Scientist: The target is an HPr domain-containing protein from Eubacteriales: MRSCKVQVKNPTGLHLRPAGNLCKEALKYKSMVTFNFNGGTANAKSVLSVLGACVKCGDEIELVCEGEDEEKALETLTSFIESGLGE

The starting binder is a nanobody, numbered sequentially along its chain: EVQLVESGGGLVQPGGSLTLSCAASGFTVSGLASAWYRQAPGKKRELVAGILRGGRTVYMDSVKGRFTISRDNAKNSVYLQMNSLRAEDTAVYYCATLLERRRGGLIYFGNELWGQGTLVTVSS

Where does it sit?

Colleague: It covers a hydrophobic helical patch formed by target L16, V47, L48 and L51, while CDR3 pairs with the strand carrying target T41. Binder A33, A35, L98 and E112 gather around target L48. These structures and all the outcomes are computed predictions, not measurements, and real binding may differ.

Scientist: How does the candidate A35R/L106T/Y108F fare?

Colleague: It is far inferior to the start by the score, with no reliable placement on the target. Beforehand, binder A35 in CDR1 rests against target L48, while Y108 and, faintly, L106 meet target T41. A long, charged arginine may crowd the leucine, though the three changes cannot be separated.

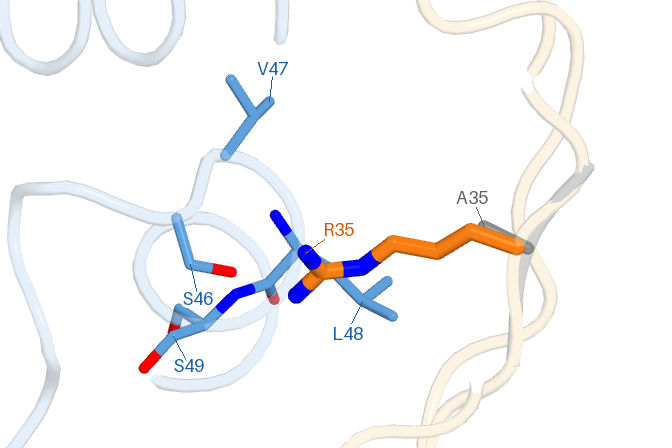
A35R is laid onto the earlier pose near target S46, V47, L48 and S49, with the old side chain gray, the new one orange and target residues blue. Dashes in these pictures mark polar contacts in a single prediction; only those that persist from model to model count as bonds in the text.

Scientist: What about L106R/E112V, both in CDR3?

Colleague: That is superior by the score and becomes the best design so far. Binder L106 only grazes the target, whereas R106 hydrogen-bonds to target N36. V112 gives up the glutamate's hydrogen bond to target S46 and its packing on L48. However, binder framework residues Y37 and L47 now pack against that leucine, and Y37 bonds to its backbone. Removing a charge beside the hydrophobic patch may help it settle.

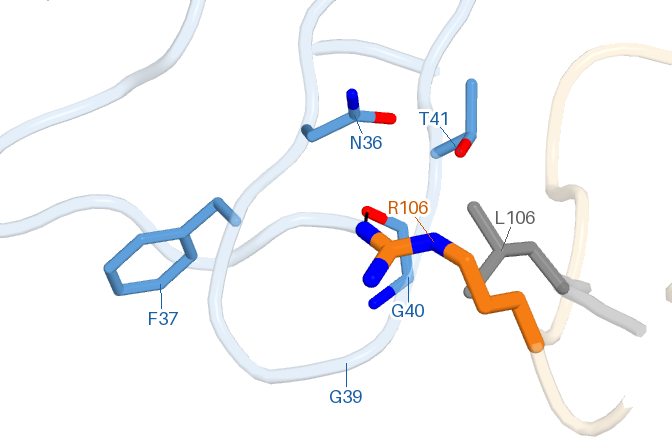
L106R is shown with target N36, G39 and T41.

Scientist: With those carried forward, what does R56N/L98V do?

Colleague: By the score it is far inferior, and its pose is uncertain. In the best design so far, R56 in CDR2 hydrogen-bonds to target H15, and L98 in CDR3 lies against target L48 and S49. Both replacements are shorter and may fail to reach those partners.

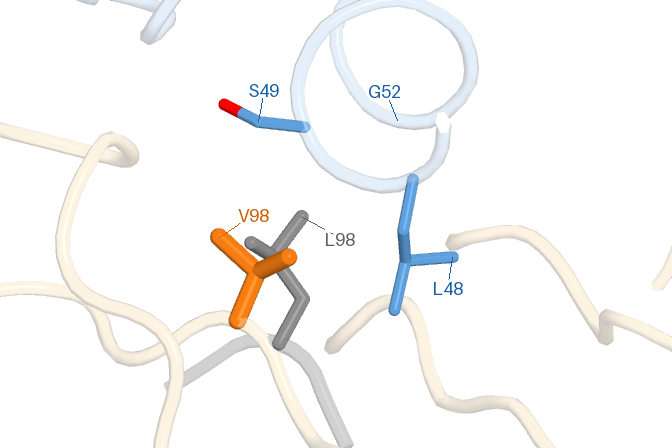
L98V appears beside target L48, S49 and G52.

Scientist: And T97M/L98N/R106S?

Colleague: This candidate is also far inferior by the score, without a dependable pose. Binder T97 only brushes target L48, but L98 covers it, a job for which polar asparagine seems poorly suited. Serine probably cannot match the arginine's reach to target N36 either.

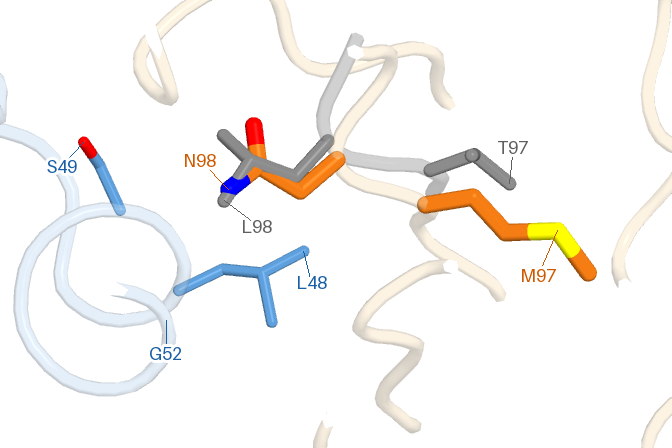
L98N and T97M are drawn with target L48, S49 and G52.

Scientist: How about S34G/A35V in CDR1?

Colleague: The score rates it far inferior, and no clear docking emerges. Binder S34 skims target L48, while A35 fits against it. Valine may be too bulky there, or glycine may loosen the supporting backbone.

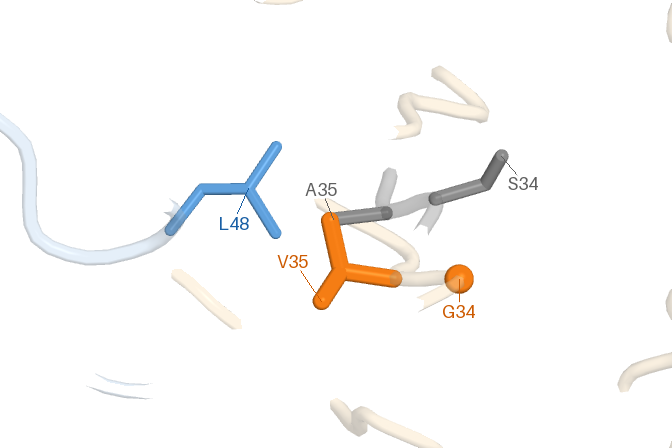
A35V and S34G are shown with target L48.

Scientist: What happens with Y59K/I107Y?

Colleague: It is inferior by the score. Binder position 59 in CDR2 hardly meets target L16 with either side chain. In CDR3, I107 makes backbone hydrogen bonds with target G39 and T41, but Y107 keeps only the T41 pairing. Binder F109 gains packing on target T41 and A42, while Y37 and L47 lose theirs on target L48, suggesting that the binder shifts.

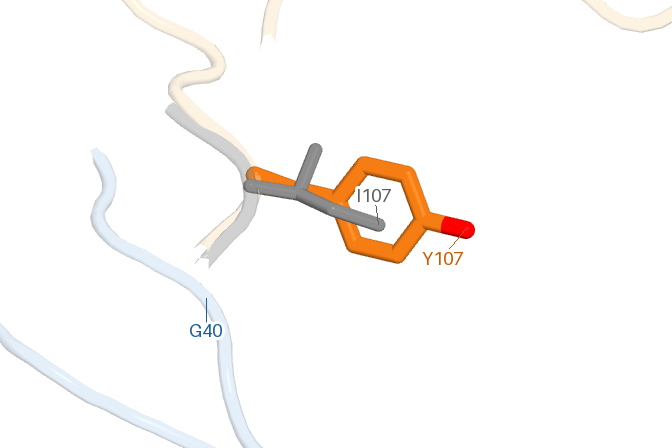
I107Y appears next to target G40.

Scientist: And L98W/F109Y?

Colleague: That pair is far inferior by the score and cannot be placed with confidence. Binder F109 lies against target G40, with its backbone bonded to target T41 and S49. An added hydroxyl may fit poorly there, or tryptophan may overfill the space beside target L48.

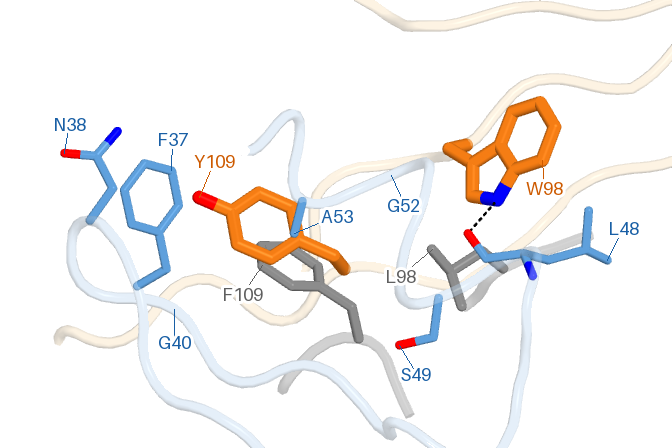
F109Y and L98W are drawn among target G40, L48, S49 and A53.

Scientist: Where does S34F/R106I stand?

Colleague: Far inferior by the score, with its position unresolved. Isoleucine cannot make the arginine's side-chain hydrogen bond to target N36, and phenylalanine adds considerable bulk where serine just brushes target L48. Either could be responsible.

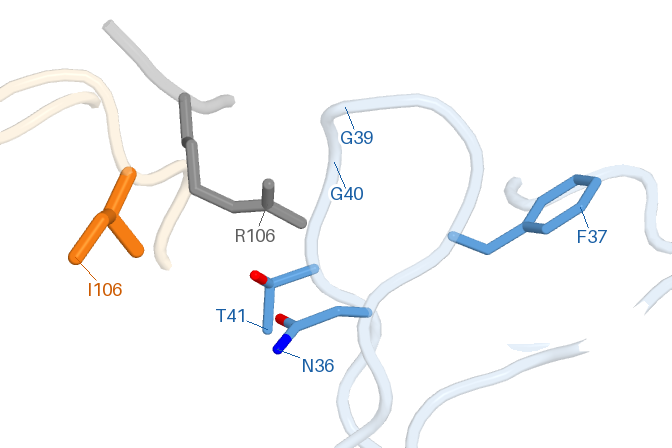
R106I is shown near target N36, G39 and T41.

Scientist: What of L52N/L98I/I107L?

Colleague: It comes out far inferior by the score, lacking a trustworthy pose. Before the changes, binder L52 in CDR2 lightly touches target L51, L98 meets target L48 and S49, and I107 pairs with the target backbone. Asparagine may be a poor neighbour for L51, but nothing isolates its effect.

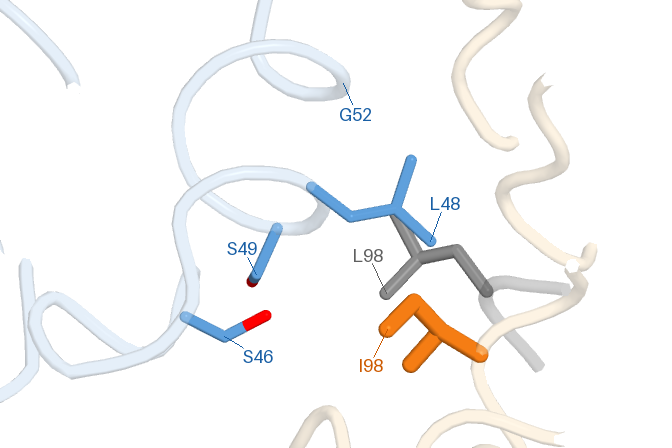
L98I appears with target S46, L48, S49 and G52.

Scientist: How does S34F/L98F/V112T compare?

Colleague: By the score, it is far inferior to the best design so far, and its placement is unclear. Binder V112 has little contact with target S46 to lose. S34 and L98 both border target L48, so two new rings could crowd that residue.

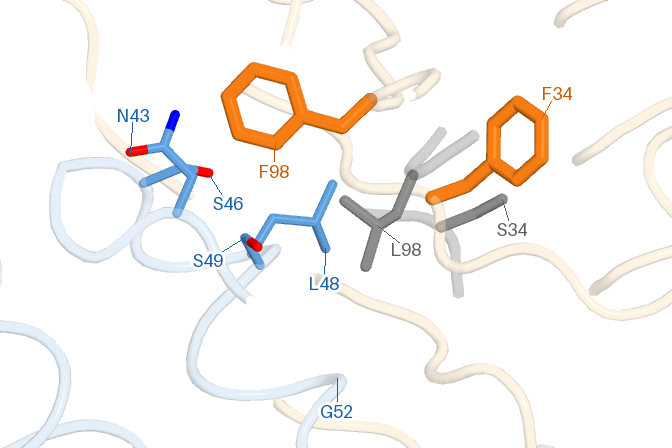
L98F and S34F are drawn with target S46, L48 and S49.

Scientist: And T57L/I107T/F109L?

Colleague: This one is superior by the score, and all three changes carry forward. Binder L109 packs against target A53 where phenylalanine meets G40, keeping the backbone bonds to target T41 and S49. T107 preserves the pairing with target G39 and T41, and binder L47 gains contact with target L16. Position 57 in CDR2 has no lasting contact either way. Leucine at 109 may suit the helix surface better, though the gain belongs to the set.

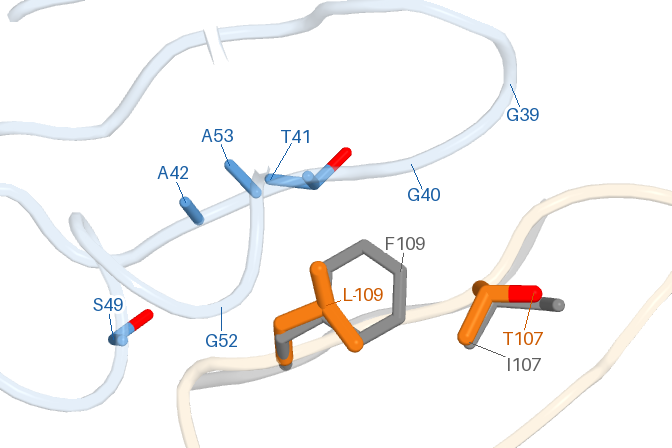
F109L and I107T are shown with target G39, T41, S49 and A53.

Scientist: On that background, what does L98I/Y108D give?

Colleague: A candidate superior by the score, which becomes the best design so far. Binder I98 still packs against target L48, though no longer S49, and D108 only grazes target T41, where tyrosine packs. These lighter contacts do not explain the gain. L98I also appears in a far inferior candidate, so the accompanying residues evidently matter.

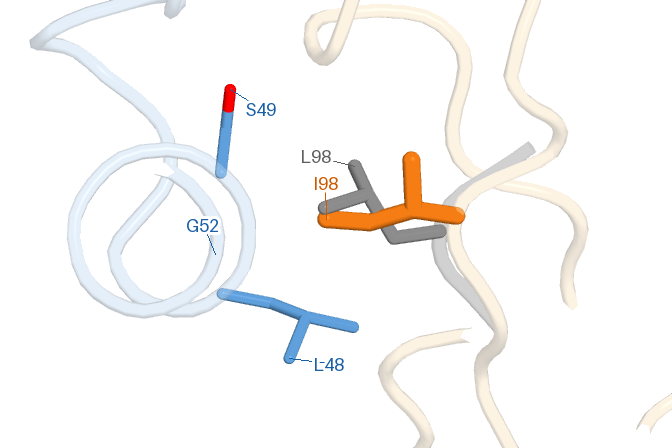
L98I is drawn beside target L48, S49 and G52.

Scientist: What about T107S/G110P?

Colleague: It is far inferior by the score, with no settled pose. Binder T107 pairs with target G39 and T41, and G110 passes close to target T41, N43 and S49. Proline restricts the backbone and serine favors strands less than threonine, so either might disturb the pairing.

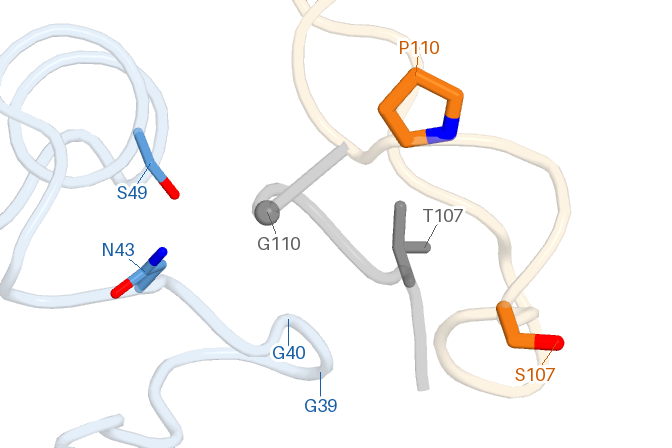
T107S and G110P are laid onto the earlier pose near target G39, G40, N43 and S49.

Scientist: And L52F/I98M/R102S?

Colleague: The score puts it as far inferior, and the docking is unreliable. Binder L52 and I98 nestle against target L51 and L48 respectively, while R102 in CDR3 scarcely reaches target G39. Phenylalanine and methionine remain hydrophobic, so shape may matter here, though losing the arginine could contribute.

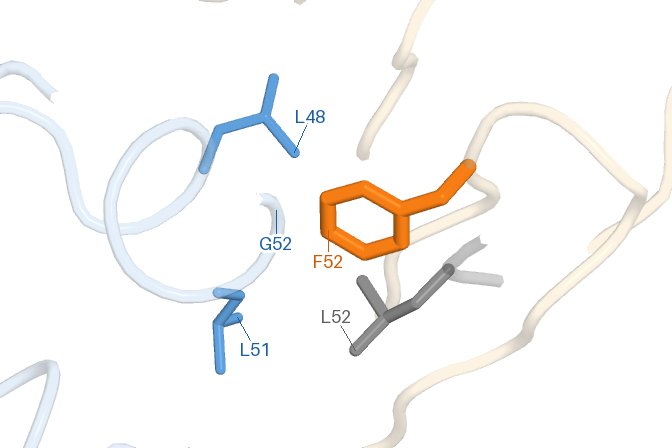
L52F appears with target L48, L51 and G52.

Scientist: How does V58Y/R106W/T107S do?

Colleague: It ranks far inferior by the score, and no convincing pose results. In the best design so far, V58 in CDR2 rests on target H15, R106 lies along target N36 and G39, and T107 supplies backbone pairing. Broad aromatic rings may not fit where a small valine and a flexible arginine do.

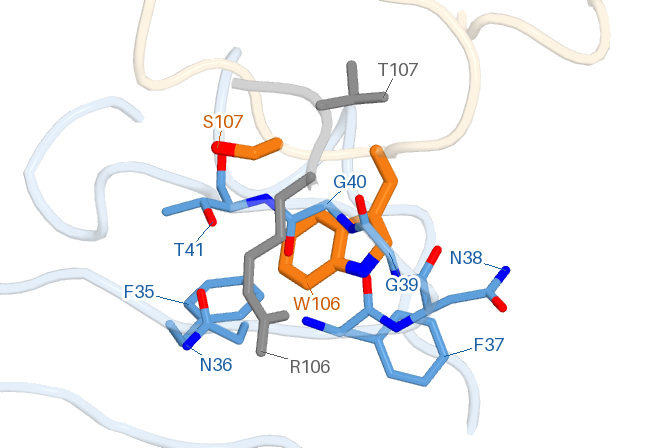
R106W and T107S are laid onto the earlier pose beside target N36, G39 and T41.

Scientist: And T97I/G110Q?

Colleague: By the score that is far inferior, with its placement in doubt. Binder T97 only skims target L48, and G110 only skims target T41, N43 and S49, so the contacts explain little. Both candidates replacing G110 fare badly, hinting that glycine's size or flexibility matters, but neither changes it alone.

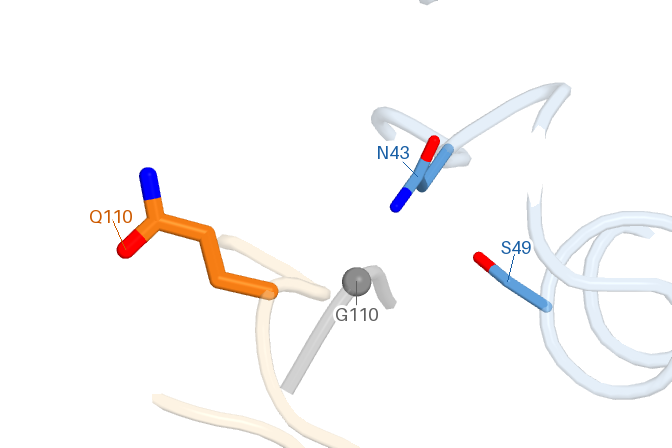
G110Q is laid onto the earlier pose near target N43 and S49.

Scientist: Which design is best overall?

Colleague: The one carrying T57L/L98I/L106R/I107T/Y108D/F109L/E112V, which is far superior to the start by the score and has a confidently predicted interface: EVQLVESGGGLVQPGGSLTLSCAASGFTVSGLASAWYRQAPGKKRELVAGILRGGRLVYMDSVKGRFTISRDNAKNSVYLQMNSLRAEDTAVYYCATILERRRGGRTDLGNVLWGQGTLVTVSS

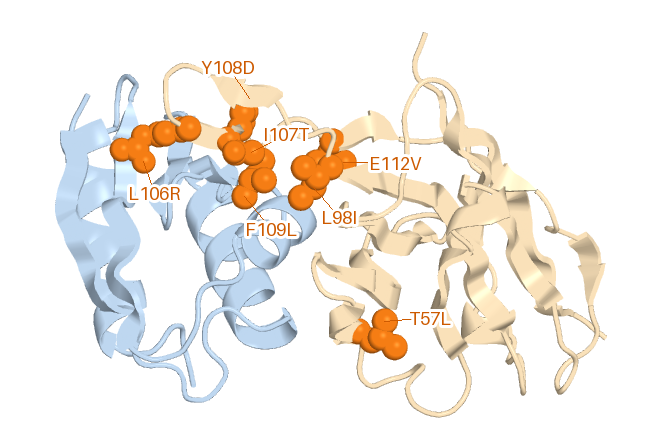
The final complex shows the target in pale blue and the binder in pale orange, with side chains that differ from the start as orange spheres.

Scientist: So what does this target want from a binder?

Colleague: The predictions favor a snug hydrophobic enclosure for target L48: small A35, leucine or isoleucine at 98, and framework Y37 and L47, with the tyrosine also bonding to the target backbone. Binder L52 and L109 extend the aliphatic contact to target L51 and A53.

They also favor CDR3 backbone pairing through 107 and 109 along target G39 and T41, with a long polar arginine at 106 beside target N36. Elsewhere, binder R56 and V58 meet target H15, and D61 forms a salt bridge with target R17.

They disfavor candidates with added bulk at binder 34 or 35, aromatic rings at 98, 106 or 107, a shorter or polar residue at 98, or a replacement for G110. Because the changes come in groups, these cautions apply most firmly to the combinations described.